# Side-chain swaps in a minibinder against a PaaI family thioesterase

The site on this PaaI family thioesterase from Eubacteriales posed a problem of mixed chemistry. Its strands and loops placed nonpolar side chains, which favor burial, beside long, charged ones, which need water or a polar partner. A 94-residue minibinder had to accommodate both. Nothing here was measured: every structure and outcome is a computational prediction.

Target sequence: MDSYSNLRERAKCNLFAEFVGVRITKIAQDYAEAELTIRDELLNPMGLVHGGCLSTLADTTAGVAAATRGKLGVTLDCRMDYLHAAKDTKYVRCVASPVRVGRTIMVYRVYITDDKGTAVATGTFTFFIKDEPLPDYAMRAAELKAVEHFKKEQH

Starting binder: SSSSSFSFSSLNSPELQKLEQKFEESLDDLKDKYLDGGGGGDEEEQNDEFDEVIDQFRDDFSAVFGDDDDDFRAALAIALHNADPPVIEFFLLR

The predicted pose of the binder on its target:
Amino acid sequence: MDSYSNLRERAKCNLFAEFVGVRITKIAQDYAEAELTIRDELLNPMGLVHGGCLSTLADTTAGVAAATRGKLGVTLDCRMDYLHAAKDTKYVRCVASPVRVGRTIMVYRVYITDDKGTAVATGTFTFFIKDEPLPDYAMRAAELKAVEHFKKEQH
Amino acid sequence: SSSSSFSFSSLNSPELQKLEQKFEESLDDLKDKYLDGGGGGDEEEQNDEFDEVIDQFRDDFSAVFGDDDDDFRAALAIALHNADPPVIEFFLLR
């Protein structure tokens, strides 16, 4: 049994990351990897991968790494350093690994590379840990879809 | 206990600034302890002591502002942002 099966369902609850297209590819304690296939909607006005898109990839990846500790967390702050533009890029990949894992504060470093191995971005994400267990993300995803259906029918 | 929402003016209050100063001094003392020890040491003890400094800040904050967790999170974010660069580097950036 995969110890992190609940976290693999988390993507269905993260509607913004799903809209962007972030896909979690690996989960281990205090560690996650994700991939994002680039499409035209993710480009900035210069045709390069948008910095906000890279930040979404990083936040999602680090959030999963933090959640491996079993408690609900929220982003307290983040820092992104954009190193090289990602041009003509098919996909980008993010790795999140621990800097400091405490009871109240968990800090993860992120590294983003493109499909050519270019160092695109790096950063740190700090999470504030609530004294709450993670939800059942499969059930939560089903609830969110039911709410969306209800809202659409009210038009 | 809290009367109204925690505001930006609360973040600049003399009461909070006093608590932040105590917190920042505690972090700086802890950083110096581990740097004077050659940069090494028992990582579990370092994390436990870091957690204890945060717990004390939470207790001090709650005594003045109540125990709303989101209010404390906001205060903690500002306190960590305003910490001296060597403290930030040691605890948050490595």
């Amino acid at each position: 049994m995969d110890s992190y099966s609940n976290l693999r369902e988390r993507a269905k609850c993260n509607l913004f990351a799903e809209f962007v297209g972030v896909r979690i590819t690996k989960i281990a304690q205090d560690y996650a990897e994700a991939e994002l296939t680039i499409r035209d909607e993710l480009l900035n006005p210069m045709g390069l991968v948008h910095g906000g898109c890279l930040s979404t990839l990083a936040d999602t990846t680090a959030g999963v790494a933090a959640a491996t500790r079993g408690k609900l967390g929220v982003t307290l702050d983040c820092r992104m350093d954009y190193l090289h533009a990602a041009k003509d890029t098919k996909y980008v990949r993010c790795v999140a690994s621990p800097v400091r894992v405490g009871r109240t504060i968990m800090v993860y470093r992120v590294y983003i590379t493109d499909d050519k191995g270019t160092a695109v971005a790096t950063g740190t994400f700090t999470f504030f840990i609530k004294d709450e267990p993670l939800p059942d993300y499969a059930m939560r995803a089903a609830e969110l879809k039911a709410v969306e259906h209800f809202k659409k029918e009210q038009h | 206990s809290s009367s109204s929402s925690f505001s930006f003016s609360s973040l600049n209050s003399p009461e909070l600034q006093k608590l932040e100063q105590k917190f920042e001094e505690s972090l700086d003392d802890l950083k110096d302890k581990y740097l004077d020890g050659g940069g090494g040491g028992d990582e579990e003890e370092q994390n436990d002591e870091f957690d204890e400094v945060i717990d004390q800040f939470r207790d001090d904050f709650s005594a003045v502002f109540g125990d709303d967790d989101d209010d404390f999170r906001a205060a903690l974010a500002i306190a960590l942002h305003n910490a001296d660069p060597p403290v930030i580097e040691f605890f948050l950036l490595r």

Each round applied swaps to the current lead, initially the starting binder, and compared the result with it. Swaps always refer to binder residues.

## Round 1: D69I, F72I and A77Y

All three positions lay in binder helix 4, where D69 and F72 rested against target F128 and A77 against target L76. The modelled interaction weakened, and the swaps were dropped. No reliable pose emerged, so the loss could not be traced to either branched isoleucine or to the bulky tyrosine.

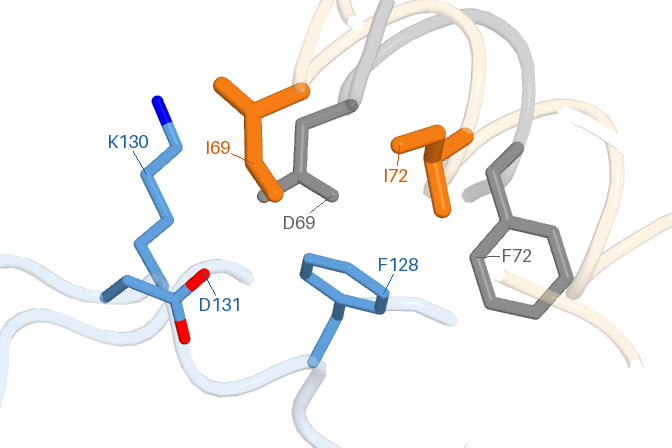
D69I and F72I near target F128, K130 and D131, with old side chains gray, new ones orange and target residues blue. Each close-up shows one of several predicted models, with close polar atoms joined by dashes; the discussion ignores those that don't recur across predictions.

## Round 2: D70Y, F91Y and L93M

Binder D70 formed a salt bridge with target K130. The backbones of binder F91 and L93 hydrogen-bonded to target R100 and R109, respectively, and L93 also lay against target T124. Predicted binding was weaker, leaving the lead unchanged. The variant could not be placed with confidence. Removing the charge opposite K130 was one possible cause.

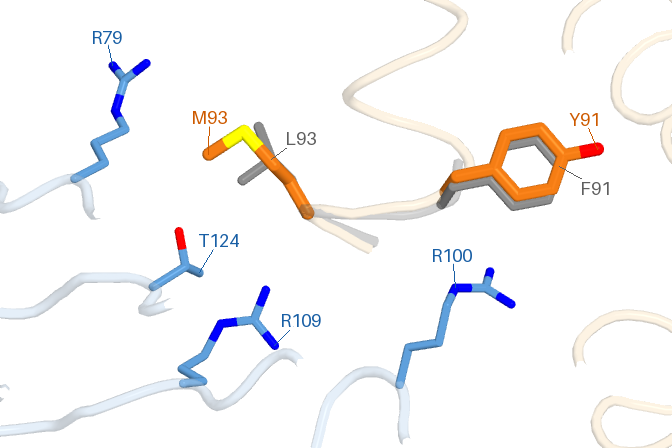
L93M and F91Y with target R79, R100, R109 and T124.

## Round 3: D55E and R73L

Binder D55, in helix 3, paired with target R103, while binder R73, in helix 4, lay across target V74 and F128. These swaps made the modelled interaction much weaker and were discarded. With no dependable pose, the effects of lengthening the acid and replacing the arginine could not be separated.

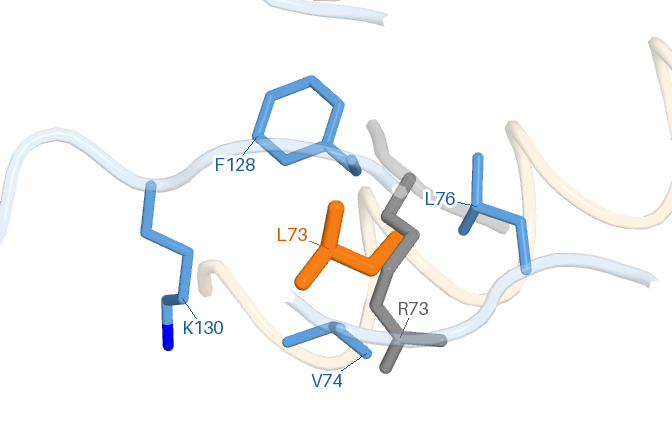
R73L with target V74, L76, F128 and K130.

## Round 4: A77H

Binder A77 presented only a methyl group to target L76. With histidine there, the modelled interaction weakened sharply, and alanine was retained. The pose became uncertain. Because this swap stood alone, it suggested that a larger, polar ring fitted poorly against the target leucine.

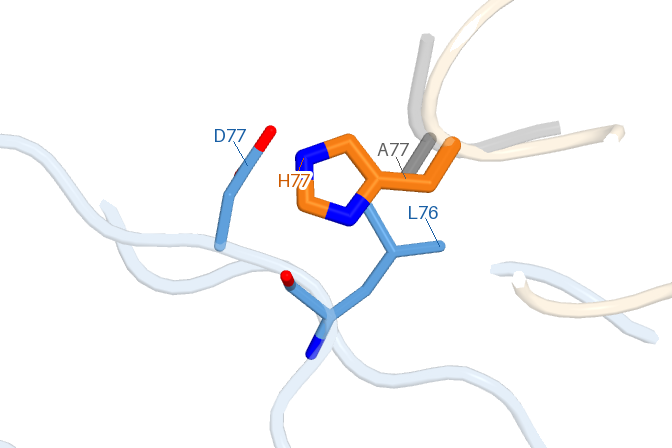
A77H with target L76 and D77.

## Round 5: F50L and R73M

Binder F50, in helix 3, packed against target R100 and I105, and binder R73 against target V74 and F128. The modelled interaction grew stronger, and this variant became the current lead. L50 only grazed R100, whereas M73 kept the arginine's partners and added target L76. A flexible, uncharged chain plausibly suited this nonpolar patch, although neither swap was tested alone.

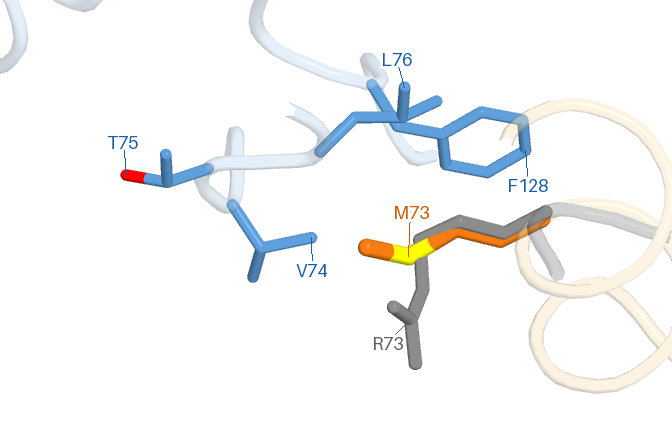
R73M with target V74, T75, L76 and F128.

## Round 6: R58I

Binder R58, in helix 3, made only marginal contact with target T104 and F128. Isoleucine left the modelled interaction far weaker and was rejected. No credible pose remained, and the arginine's light contacts did not explain so large a loss. Its length or charge may have mattered in ways those contacts did not reveal.

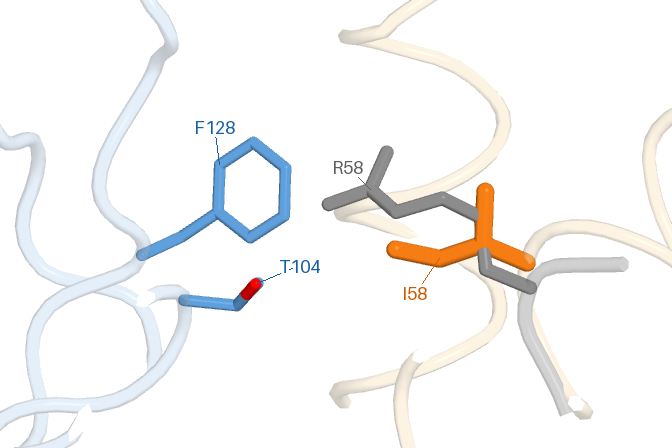
R58I with target T104 and F128.

## Round 7: R58S, L92A and L93I

Binder R58 brushed target T104 and F128, and binder L92, in helix 5, brushed target V99, V107 and T124. Binder L93 held a backbone hydrogen bond to target R109. The outcome was a weaker modelled interaction, so the current lead stood.

S58 and I93 had no persistent partners, and A92 only skimmed target V99 and R109. Binder L80 gained target I105, but binder D69 lost target F128. Changes so far from the swaps suggested a shifted pose.

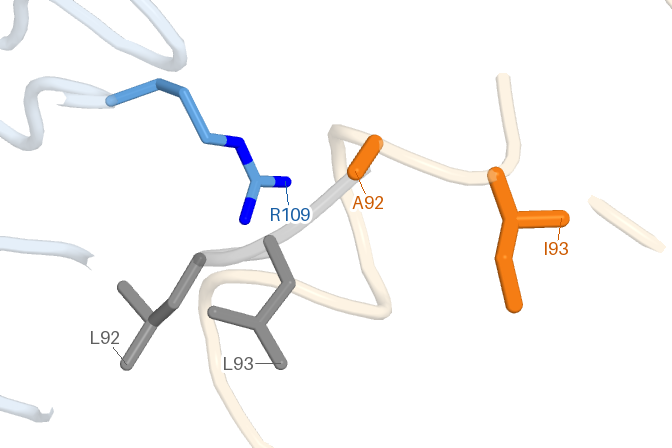
L92A and L93I near target R109, with the old binder laid onto the new pose.

## Round 8: R94K

The binder's terminal R94 lightly touched target R100 and R109. The modelled interaction was essentially unchanged by lysine, and arginine stayed. K94 made a backbone hydrogen bond to R109. Such a bond needs no particular side chain, and the swap conserved the charge, which may explain the indifference.

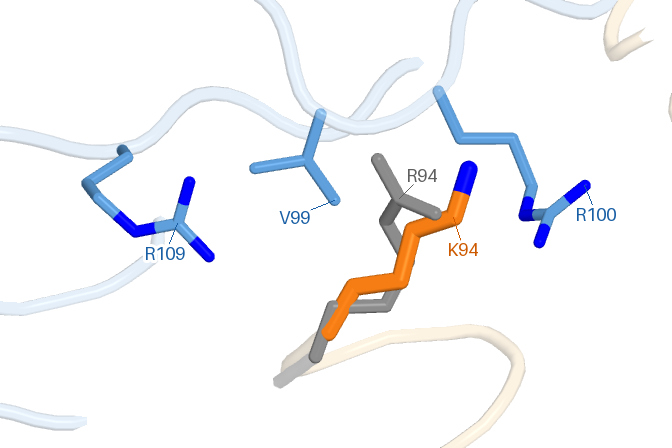
R94K with target V99, R100 and R109.

## Round 9: L93Y

Binder L93, in the terminal loop, engaged target R109 through its backbone. Tyrosine strengthened the modelled interaction and was carried forward. Y93 hydrogen-bonded to target D77 and packed against target R79 and T124, while binder E89 gained a salt bridge to R79. A ring bearing a hydroxyl probably suited this partly polar surface by offering both packing and hydrogen bonding.

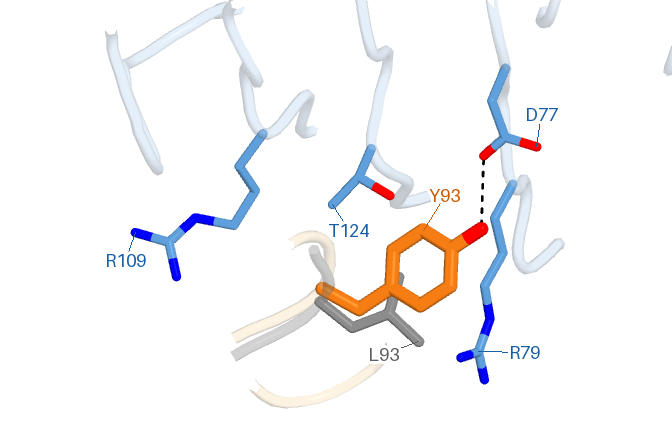
L93Y with target D77, R79, R109 and T124.

## Round 10: D48E and A77H

Binder D48, in helix 3, had no lasting target contact, and binder A77 sat against target L76. Predicted binding became much weaker, and neither swap was kept. The pose was again unreliable. Histidine alone had done similar damage in round 4, making it the likelier cause.

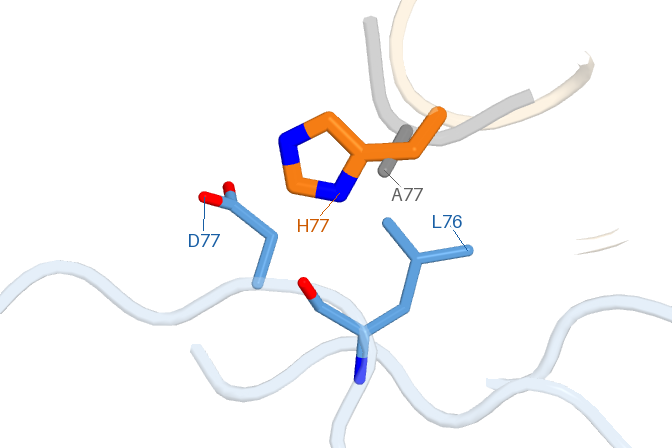
A77H with target L76 and D77.

## Round 11: E52K

Binder E52, in helix 3, only skirted target R103. Reversing its charge left the modelled interaction about the same, so the lead did not change. K52 remained equally peripheral, and binder L76 picked up target I105. In this lead, position 52 apparently lay too far out for its charge to matter much.

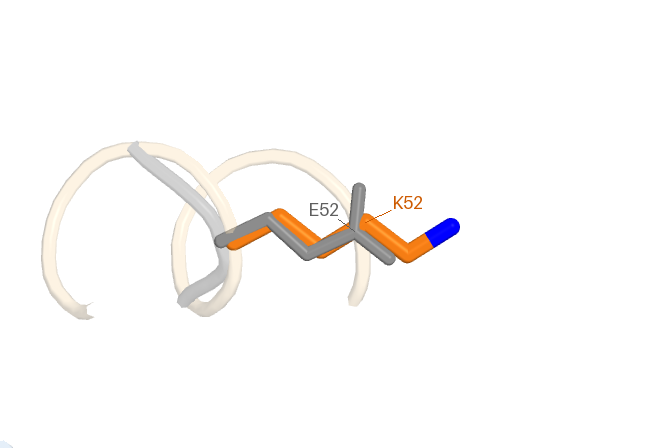
E52K, with no target residue close enough to be drawn.

## Round 12: D51S, F91I and L92N

Binder D51, in helix 3, packed against target G102 and R103, binding the latter through a salt bridge and a hydrogen bond to its backbone. Binder F91 made a backbone hydrogen bond to target R100, and binder L92 grazed target I105, V107, T124 and T126. A large weakening of the modelled interaction followed, and the set was discarded. No trustworthy pose was found. Losing the aspartate's charge was a plausible cause, though not an isolated one.

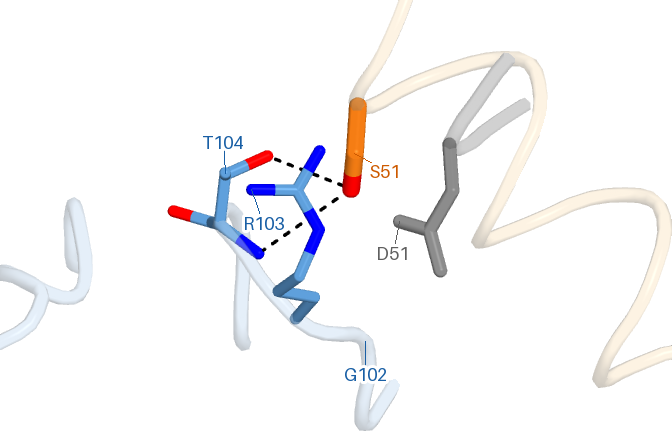
D51S with target G102, R103 and T104.

## Round 13: L76I, H81K and F91L

In helix 4, binder L76 touched target L76 and F128, while binder H81 had no stable partner. Binder F91 hydrogen-bonded through its backbone to target R100. Together the swaps gave a stronger modelled interaction and a new lead.

I76 packed against target I105 and F128, K81 stayed free, and L91 barely reached R100. Binder N47 gained packing and a backbone hydrogen bond with R100, plus a hydrogen bond to the backbone of target V101. Binder E89 and Y93 lost target R79, and Y93 also lost target D77. The gain may have reflected this overall reseating, and no single swap could be credited.

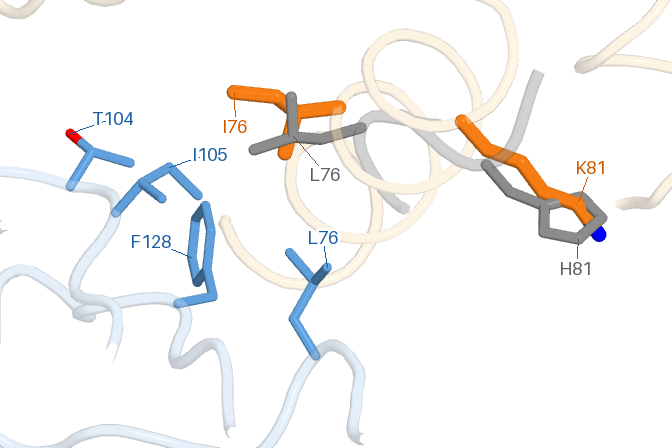
L76I and H81K with target L76, T104, I105 and F128.

## Round 14: D51E, E52R and F72M

Binder D51 now formed salt bridges to target R100 and R103, binder E52 also paired with R103, and binder F72 lay on target F128. The modelled interaction became far weaker, and the current lead was retained.

E51 stayed against target G102 and R103 but lost its salt bridges, R52 hardly touched R103, and M72 preserved the F128 contact. Binder N47 lost its new contacts with target R100 and V101, although binder R58 gained target T104 and the L91 backbone bonded to R100. Disrupted charge pairing probably contributed.

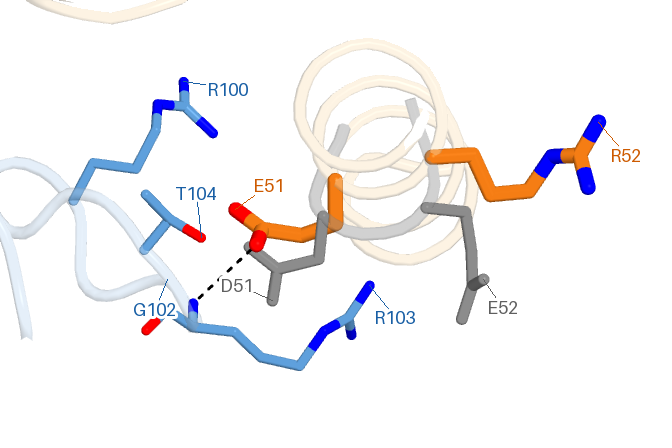
D51E and E52R with target R100, G102, R103 and T104.

## Round 15: D51E, I54F and Y93F

Binder D51 bridged target R100 and R103, and binder I54 packed against target T104 and I105. Binder Y93 by now rested on target V107 and T124 and hydrogen-bonded to target T126. This combination greatly weakened the modelled interaction and was not kept.

E51 retained the R100 salt bridge and gained hydrogen bonds to T104, but lost the R103 salt bridge. F54 and F93 packed as their predecessors had, though F93 lacked the hydroxyl for T126. Binder N47 lost the same contacts as in round 14, hinting that the longer acid, common to both rounds, displaced helix 3.

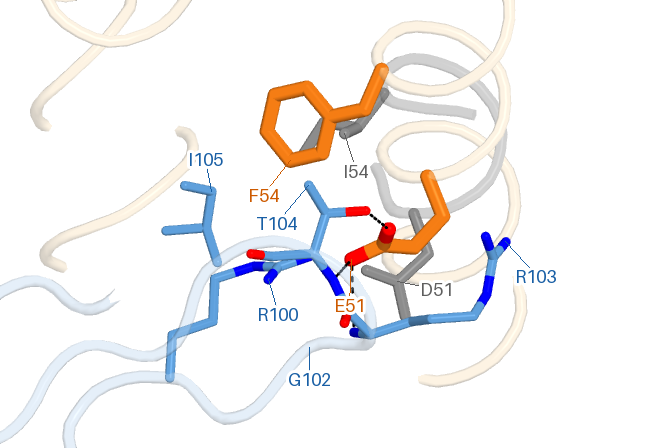
D51E and I54F with target R100, G102, R103, T104 and I105.

## Round 16: E52Y and M73I

Binder E52 paired with target R103, and binder M73 covered target V74, L76 and F128. The predicted interaction was much weaker, so both swaps were dropped.

Y52 had no steady partner, and I73 exchanged target L76 for target K130. Binder N47, L50 and D51 each lost a contact with target R100. New links from binder K81 to target D77 and from the binder L91 backbone to R100 did not compensate. The lost acid, the shorter branched chain or both could have been responsible.

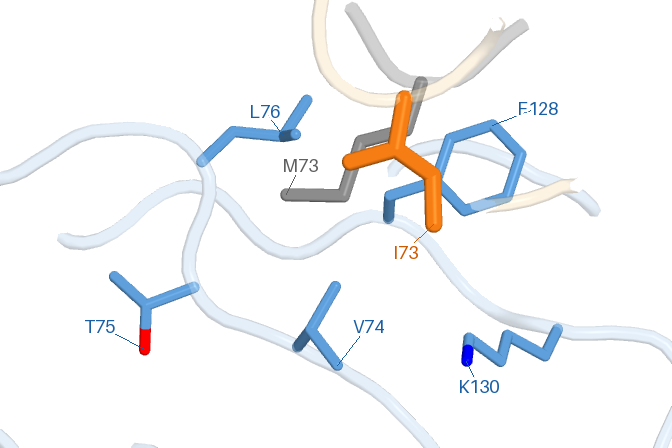
M73I with target V74, T75, L76, F128 and K130.

## Round 17: D67S and P86D

Neither binder D67, in a loop, nor binder P86, in helix 5, held a persistent target contact. The modelled interaction showed no real change, and the lead stayed. The replacements were likewise unengaged, consistent with both positions lying outside the interface.

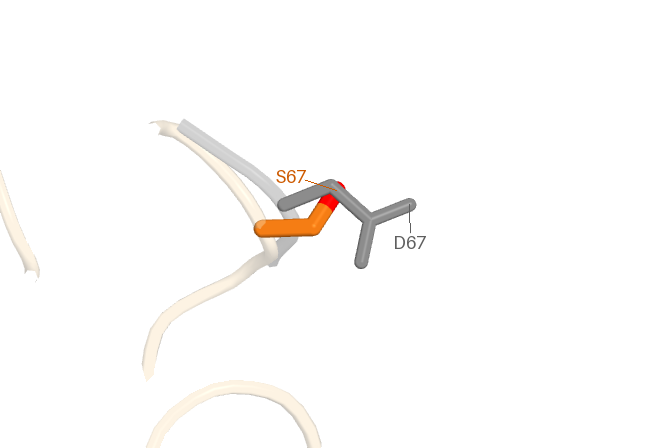
D67S, with no target residue close enough to be drawn.

## Round 18: F72L and A77F

Binder F72 packed against target F128, and binder A77 against target L76. These swaps weakened the modelled interaction and were rejected. Both replacements kept those partners, but binder I76 lost target I105, while binder K81 paired with target D77. Added bulk at position 77 may have shifted helix 4, although F72L could also have contributed.

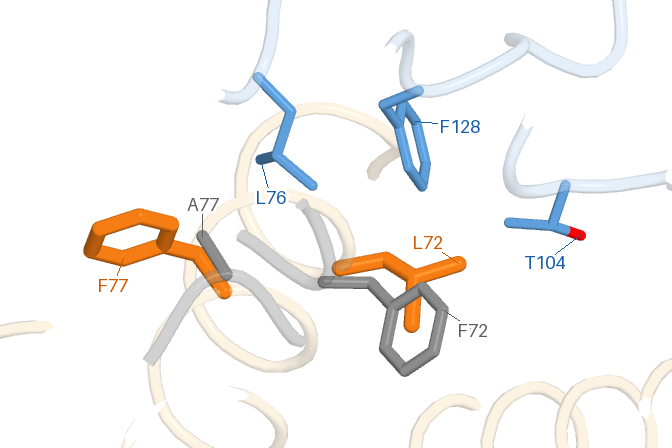
A77F and F72L with target L76, T104 and F128.

## The final design

The best design was the round 13 lead, carrying F50L, R73M, L76I, H81K, F91L and L93Y. Its interface was confidently modelled, and its predicted interaction was far stronger than the starting binder's.

Final binder: SSSSSFSFSSLNSPELQKLEQKFEESLDDLKDKYLDGGGGGDEEEQNDELDEVIDQFRDDFSAVFGDDDDDFMAAIAIALKNADPPVIEFLLYR

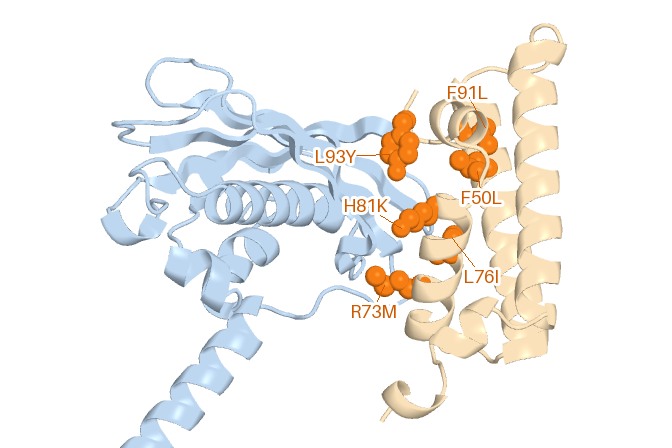
The whole final complex, with the target pale blue, the binder pale orange and side chains that differ from the start as orange spheres.

## What the predictions favored

Along binder helix 3, the predictions favored acids facing the target's arginines: D51 for R100 and R103, with E52 and D55 also at R103. Binder N47 supplied hydrogen bonds to target R100 and V101, and binder R58 one to target T104. Binder L50 and I54 added nonpolar packing against target R100 and T104/I105, respectively.

Along helix 4, they favored nonpolar side chains over target V74, L76, I105 and F128: aromatic F72, flexible M73, branched I76 and small A77. At the edge, binder D69 reached target F128 and the backbone of target D131, and binder D70 paired with target K130. At position 93, tyrosine offered a ring for target V107 and T124 and a hydroxyl for target T126.

The clearest swaps to avoid were A77H and R58I, each strongly unfavorable alone in the models. Every variant with a ring at 77, a replacement at 51 or 72, or a branched chain at 73 also fared worse, but apart from A77H these came with other swaps and remained weaker evidence.